The nanobody covered a surface of an ArnR1-like winged helix-turn-helix domain-containing protein made of three neighbouring patches: a helix end with the loop that follows it, an exposed strand, and the face of another helix, where a phenylalanine sits among charged residues. All structures and binding effects described here were computed, and none was measured.

Target sequence: MTRRDRLEIIYDILSIIRKHGNSILPTPLLRFSNLSTQNFNRYMDELVKKGLVREIQDESGRRYYSLTDKGFRFLEKYQKIREFIEEFGL

Starting nanobody: QVQLQESGGGLVQPGGSLRLSCAASGFSISDYEISWVRQAPGEGREWVSSISDRDGLTYYADSVKGRFTIARDNVKNTLYLLMDSLKSDDTAVYYCARIDESKGFLSWGQGTQVTVSS

Modelled complex:
Amino acid sequence: MTRRDRLEIIYDILSIIRKHGNSILPTPLLRFSNLSTQNFNRYMDELVKKGLVREIQDESGRRYYSLTDKGFRFLEKYQKIREFIEEFGL
Amino acid sequence: QVQLQESGGGLVQPGGSLRLSCAASGFSISDYEISWVRQAPGEGREWVSSISDRDGLTYYADSVKGRFTIARDNVKNTLYLLMDSLKSDDTAVYYCARIDESKGFLSWGQGTQVTVSS
């Protein structure tokens, strides 16, 4: 099992949310995140509290995680940092 | 009563172009984040593009960057998706979606079919 640092885990979670319609149910998100339930809940609580992720509800009453504007901006900035690092073969 | 109605889908050859429209009623399109999301047969929903409610910044999925453009016309209260260089992988039902962040509520349109076929 490959260990990810904290920022990589956050990037992965936000990327999964965005990819899946910017509206993903908690159970599939947990599954895709490759995290334990305890760690997943800890990360999601922080991401919601910090305003990168929001909880939203559709007309049928299903509750989703979705990225805020701040979450979108984080992904774009993080991707640019990764591209910059890759230019130097790192 | 919030309503979103997509139109402009159709059958197009690879390399072709389409413009999708999302007519909004019951709210001002400039006050909300609006997104295009698509769903191909047998697949989950895939995010395509969003436009921010604050400063009009646009975001695109990697799969459509450089080919698709999201735009809004606040006078007509309509969101557009301008699709160029279409590929068979773009075949899907396209929906627009509104997020009301203050109420934590997601609203969908009925969708418009885009088929890219040679």
């Amino acid at each position: 099992m490959t260990r990810r640092d904290r920022l990589e885990i956050i990037y992965d979670i936000l990327s999964i949310i965005r990819k899946h319609g910017n509206s993903i149910l908690p159970t599939p998100l947990l599954r895709f995140s490759n995290l334990s339930t305890q760690n997943f809940n800890r990360y999601m609580d922080e991401l919601v509290k910090k305003g990168l992720v929001r909880e939203i509800q559709d007309e049928s009453g299903r509750r989703y995680y979705s990225l805020t504007d701040k979450g979108f901006r984080f992904l774009e900035k993080y991707q640019k940092i990764r591209e910059f690092i890759e230019e130097f073969g790192l | 009563q919030v309503q979103l109605q997509e139109s402009g889908g159709g059958l197009v050859q690879p390399g072709g172009s389409l413009r999708l429209s999302c007519a909004a009623s019951g709210f001002s399109i400039s006050d909300y984040e609006i997104s295009w999301v698509r769903q191909a047969p047998g697949e989950g929903r895939e995010w395509v593009s969003s436009i921010s409610d604050r400063d009009g910044l646009t975001y695109y999925a990697d799969s459509v960057k450089g080919r698709f453009t999201i735009a809004r016309d606040n006078v007509k209260n309509t969101l557009y998706l301008l699709m160029d260089s279409l590929k068979s992988d773009d075949t899907a039902v396209y929906y627009c979606a509104r997020i009301d962040e203050s109420k934590g509520f997601l609203s969908w349109g009925q969708g418009t079919q885009v088929t890219v076929s040679s």

Residues are numbered sequentially along each chain, not by an antibody scheme. In the starting model, the nanobody's framework residues V37, R45 and W47 met the target loop around G21. CDR2 faced the target helix bearing D69, F72, R73 and E76, while CDR3 ran along the target strand from R54 to D58.

The first step, L106→I in CDR3, was expected to enhance affinity greatly. Leucine had rested against target I56 and made a backbone hydrogen bond with target Q57. Isoleucine kept both and also reached target D58, although nanobody R45 lost its hydrogen bond to the backbone of target S23. A β-branched side chain suits an extended backbone, so it may have steadied the strand pairing as well as widening the contact. This variant became the current lead.

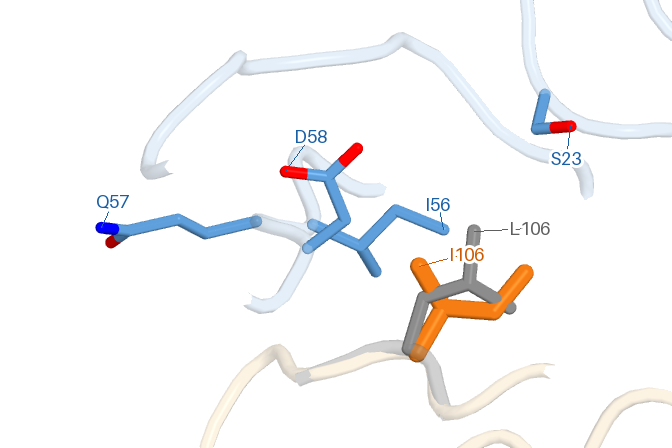
L106→I is shown with the old side chain in gray, the new one in orange, and target S23, I56, Q57 and D58 in blue. Here and below, any dashes link polar atoms that lie close in one sampled model; only those that persist from model to model count as bonds in the text.

E101→D, also in CDR3, scored about level with the current lead and was not kept. Both acids formed a salt bridge with target R54, so the shorter side chain apparently had enough reach.

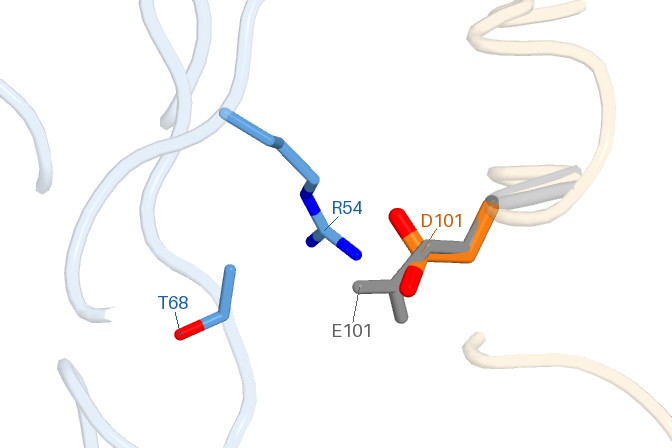
E101→D is shown beside target R54 and T68.

With G104→I in CDR3, the design scored far below the current lead. The backbone hydrogen bond to target Q57 survived, and nanobody R45 regained its bond to target S23. However, the new side chain settled against target I56, while nanobody I99 lost its contact with that residue. The added bulk probably crowded a spot that CDR3 already filled well.

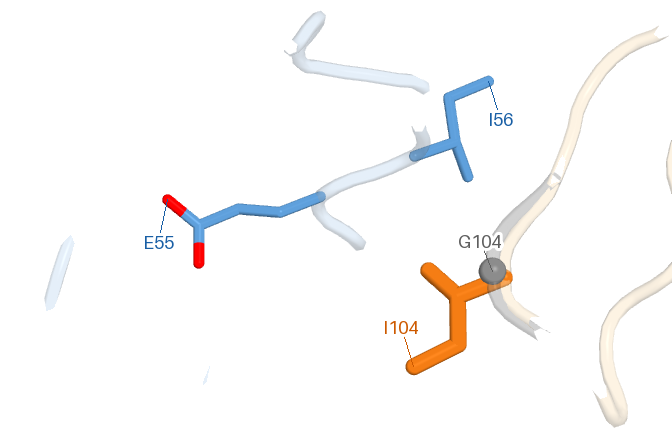
G104→I is shown beside target E55 and I56.

The next step, S50→E/Y59→W/F105→D, was expected to reduce affinity sharply. No reliable docked arrangement emerged, leaving only the old contacts to reason from. In CDR2, S50 had grazed target F72, and Y59 had hydrogen-bonded to target D69 while lying against F72 and E76. In CDR3, F105 had covered target Q57, D58 and E59. New acids near an aromatic ring and an acidic stretch could be unfavourable, but no single substitution could be blamed.

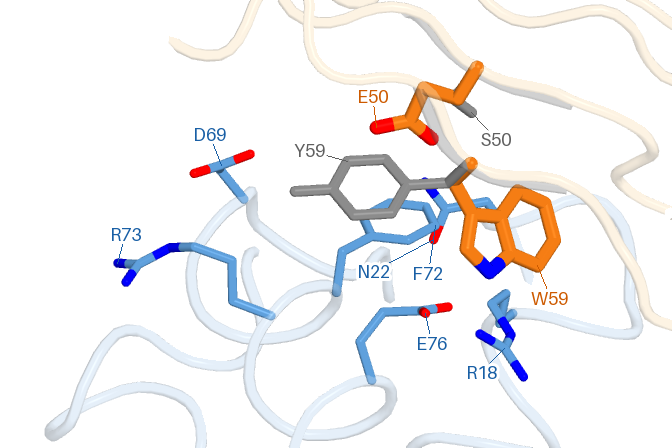
Y59→W and S50→E are laid onto the earlier design's pose, near target R18, N22, D69, F72, R73 and E76.

Y59→F/I99→E/F105→Y also scored far below the current lead and could not be placed on the target with confidence. Two substitutions only removed or added a ring hydroxyl. The other put a charge where nanobody I99 had packed against target R54 and I56. Burying a carboxylate there was a plausible cost, though that substitution was never tested alone.

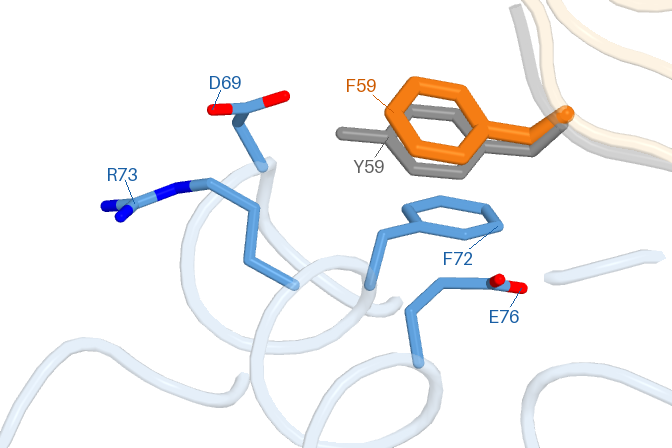
Y59→F is laid onto the earlier design's pose, near target D69, F72, R73 and E76.

On its own, Y59→N in CDR2 was expected to reduce affinity. Asparagine still touched target F72 but lost the hydrogen bond to target D69 and the packing against E76. Nanobody E33 and D53 also ended up near the like charge of target D69. The small amide seemed unable to cover the helix face as the ring had.

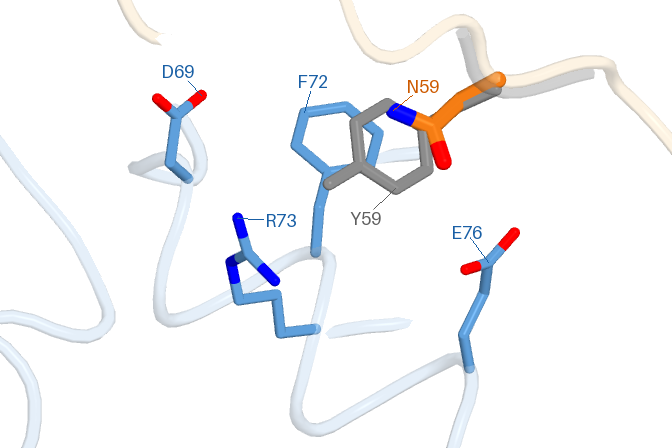
Y59→N is shown with target D69, F72, R73 and E76.

S52→M, another CDR2 substitution, scored above the current lead and replaced it. Serine had hydrogen-bonded to target D69, whereas methionine lay against both D69 and F72. A flexible thioether suits an exposed aromatic ring, and the added packing probably outweighed a surface hydrogen bond that water could replace.

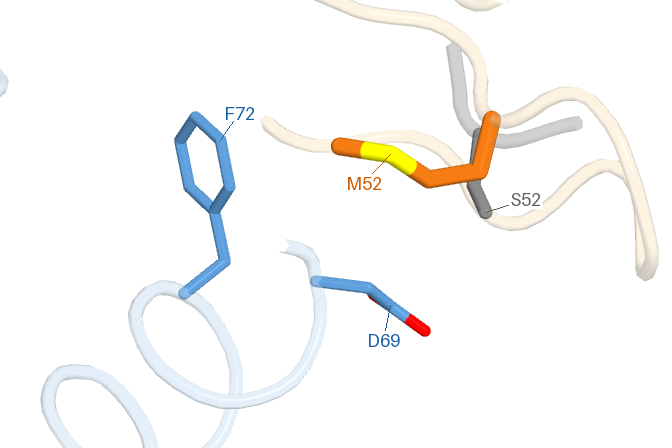
S52→M is shown with target D69 and F72.

F105→R in CDR3 left predicted affinity essentially unchanged, and phenylalanine stayed. The ring had spread across target Q57, D58 and E59, while arginine only brushed Q57. The contacts did not explain why that loss cost so little.

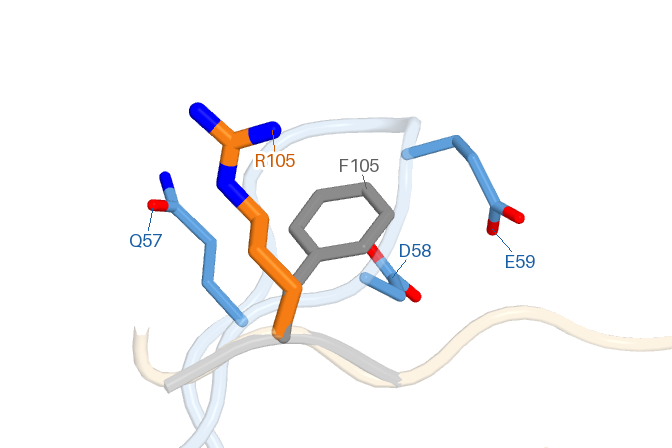
F105→R is shown beside target Q57, D58 and E59.

After Y59→M, the design scored below the current lead. Like asparagine, methionine held on to target F72 but gave up D69 and E76. Hydrophobic character alone was apparently not enough at this position.

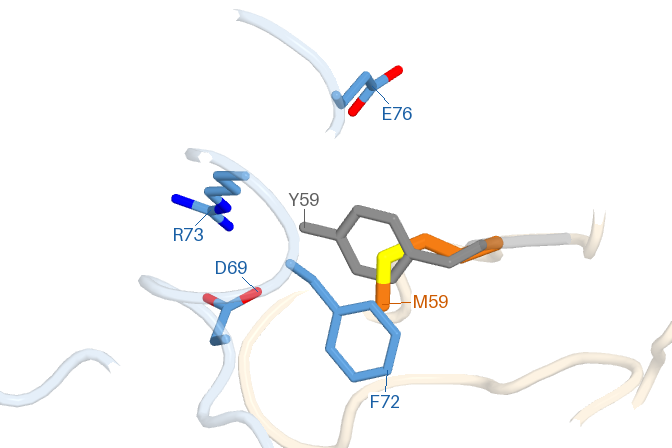
Y59→M is shown against target D69, F72, R73 and E76.

The combination L57→Y/S102→K/G104→A was expected to enhance affinity, and all three substitutions passed into the current lead. In CDR2, L57 had made no stable contact, whereas tyrosine hydrogen-bonded to target E76. In CDR3, position 102 had no lasting contact before or after, and A104 kept the backbone bond to target Q57, so a methyl group seemed to fit where isoleucine had not. Nanobody D55 also no longer sat close to the like charge of target D69. The gain could not be assigned to any one substitution.

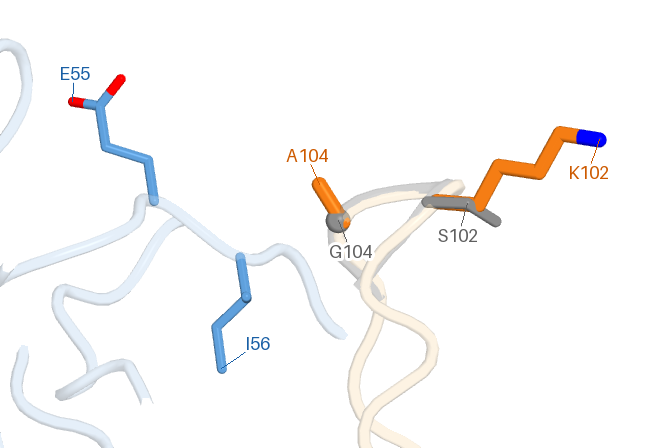
G104→A and S102→K are shown with target E55 and I56.

Y57→T followed and scored on a par with the current lead, which kept its tyrosine. Threonine lost the hydrogen bond to target E76 and found no steady partner in its place. That bond was therefore unlikely to be the main source of the preceding gain.

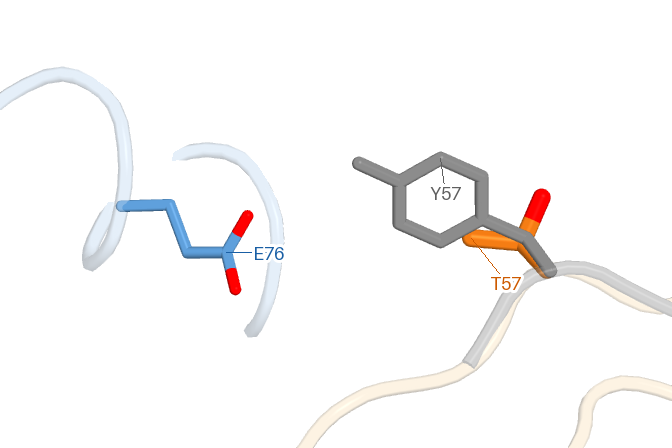
Y57→T is shown beside target E76.

For S50→D/A104→Y/I106→T, the expectation was a large reduction in affinity, and the model settled on no dependable complex. The step placed an acid where serine had skimmed target F72, a bulky ring at nanobody position 104, and a smaller, polar residue where isoleucine had packed against target I56 and D58. Crowding at 104 would agree with the earlier G104→I result, but the three effects could not be separated.

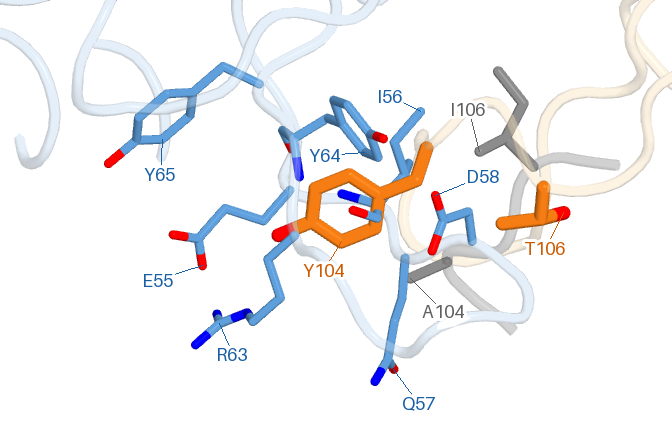
I106→T and A104→Y are laid onto the earlier design's pose, near target E55 to D58 and R63 to Y65.

Y59→M, tried again in the updated background, scored below the current lead. As before, only the contact with target F72 remained. Nanobody Y57 now leaned on target R73, but this evidently did not make up for the missing ring.

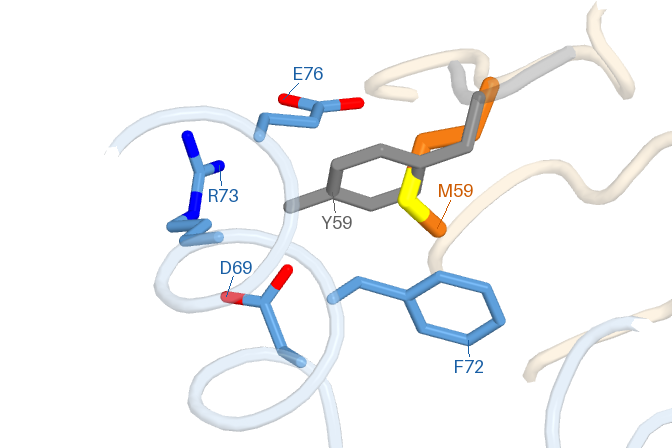
Y59→M is shown among target D69, F72, R73 and E76.

Y59→F alone was expected to leave affinity about the same, and tyrosine was retained. Phenylalanine could not hydrogen-bond to target D69, and it packed against target F72 and R73 instead of F72 and E76. Set beside asparagine and methionine, it suggested that the aromatic ring mattered more than the hydroxyl. It also made this substitution an unlikely sole cause of the drop with Y59→F/I99→E/F105→Y.

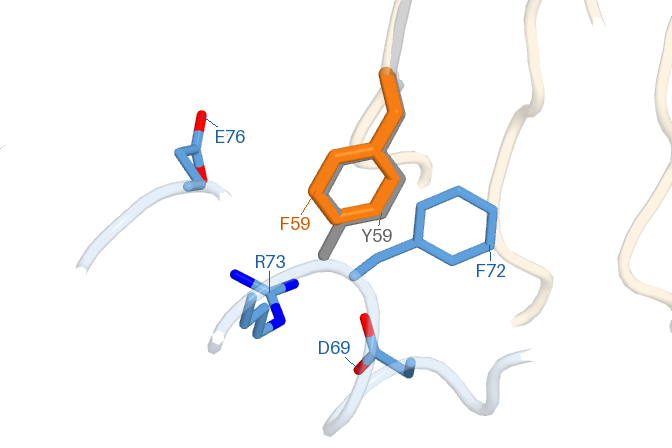
Y59→F is shown with target D69, F72, R73 and E76.

Y57→R/Y59→M/I106→E scored far below the current lead, with no trustworthy binding geometry. Methionine at 59 had already been unfavourable alone. Glutamate at 106 would bring a charge up against hydrophobic I56 and acidic D58 of the target, which may have deepened the loss. The share due to arginine, replacing the tyrosine bonded to target E76, was unknown.

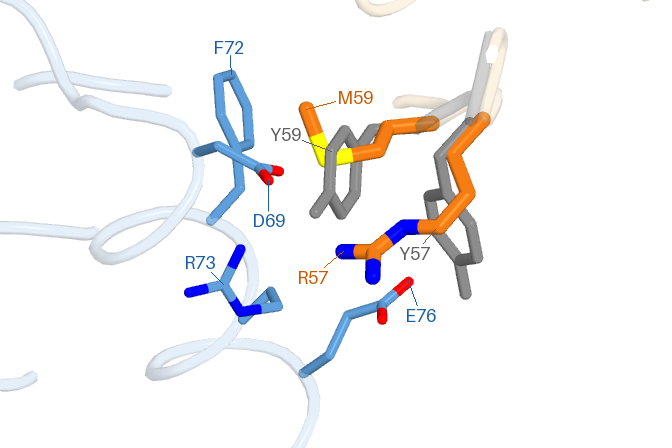
Y59→M and Y57→R are laid onto the earlier design's pose, near target D69, F72, R73 and E76.

A return to E101→D made no appreciable difference to predicted affinity, and glutamate stayed. In this background it only lightly touched target R54 and T68, while aspartate formed a salt bridge with that arginine. The ion pair appeared to be worth little, as is common for those exposed to water.

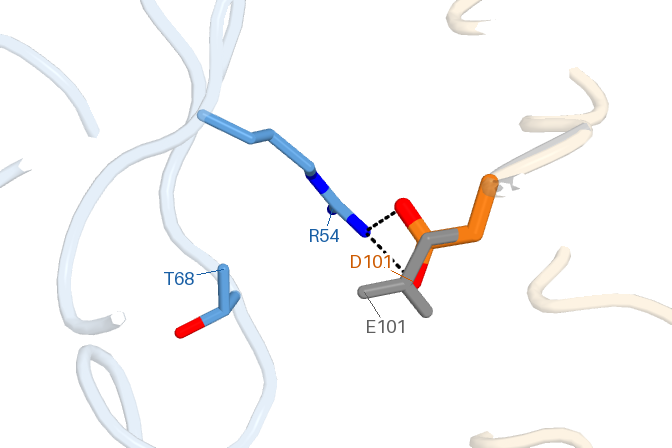
E101→D is shown with target R54 and T68.

The best design overall carried S52→M/L57→Y/S102→K/G104→A/L106→I. It scored far above the starting nanobody, and its interface was predicted with confidence.

Final nanobody: QVQLQESGGGLVQPGGSLRLSCAASGFSISDYEISWVRQAPGEGREWVSSIMDRDGYTYYADSVKGRFTIARDNVKNTLYLLMDSLKSDDTAVYYCARIDEKKAFISWGQGTQVTVSS

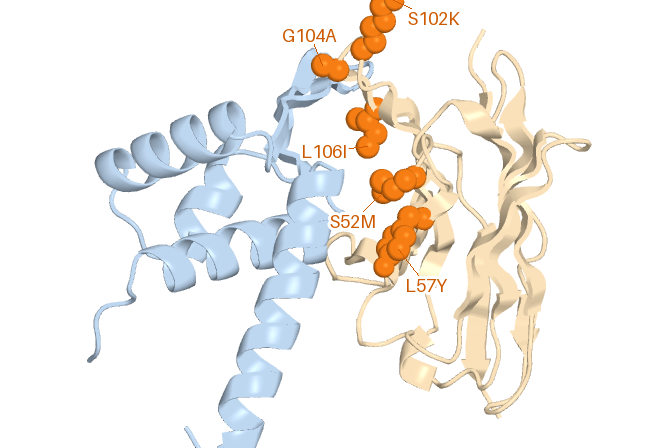
The whole final complex is shown with the target in pale blue, the nanobody in pale orange, and side chains that differ from the start as orange spheres.

Along the target strand, the predictions favoured a CDR3 that paired its backbone with target Q57 through positions 104 and 106. That meant a small residue at 104, isoleucine at 106 against target I56 and D58, and probably a hydrophobic residue at 99. Over target F72, they favoured methionine at nanobody position 52 and a tyrosine or phenylalanine ring at 59. Framework V37, R45 and W47 held the target loop, and nanobody E33 paired with target R54, in both the starting and final models, though none was varied. Nanobody positions 57, 101 and 105 tolerated the single substitutions tried. The predictions argued against bulk at 104 and against losing the ring at 59. Less certainly, since the evidence came only from combined substitutions, they also disfavoured acids at 50, 99, 105 and 106.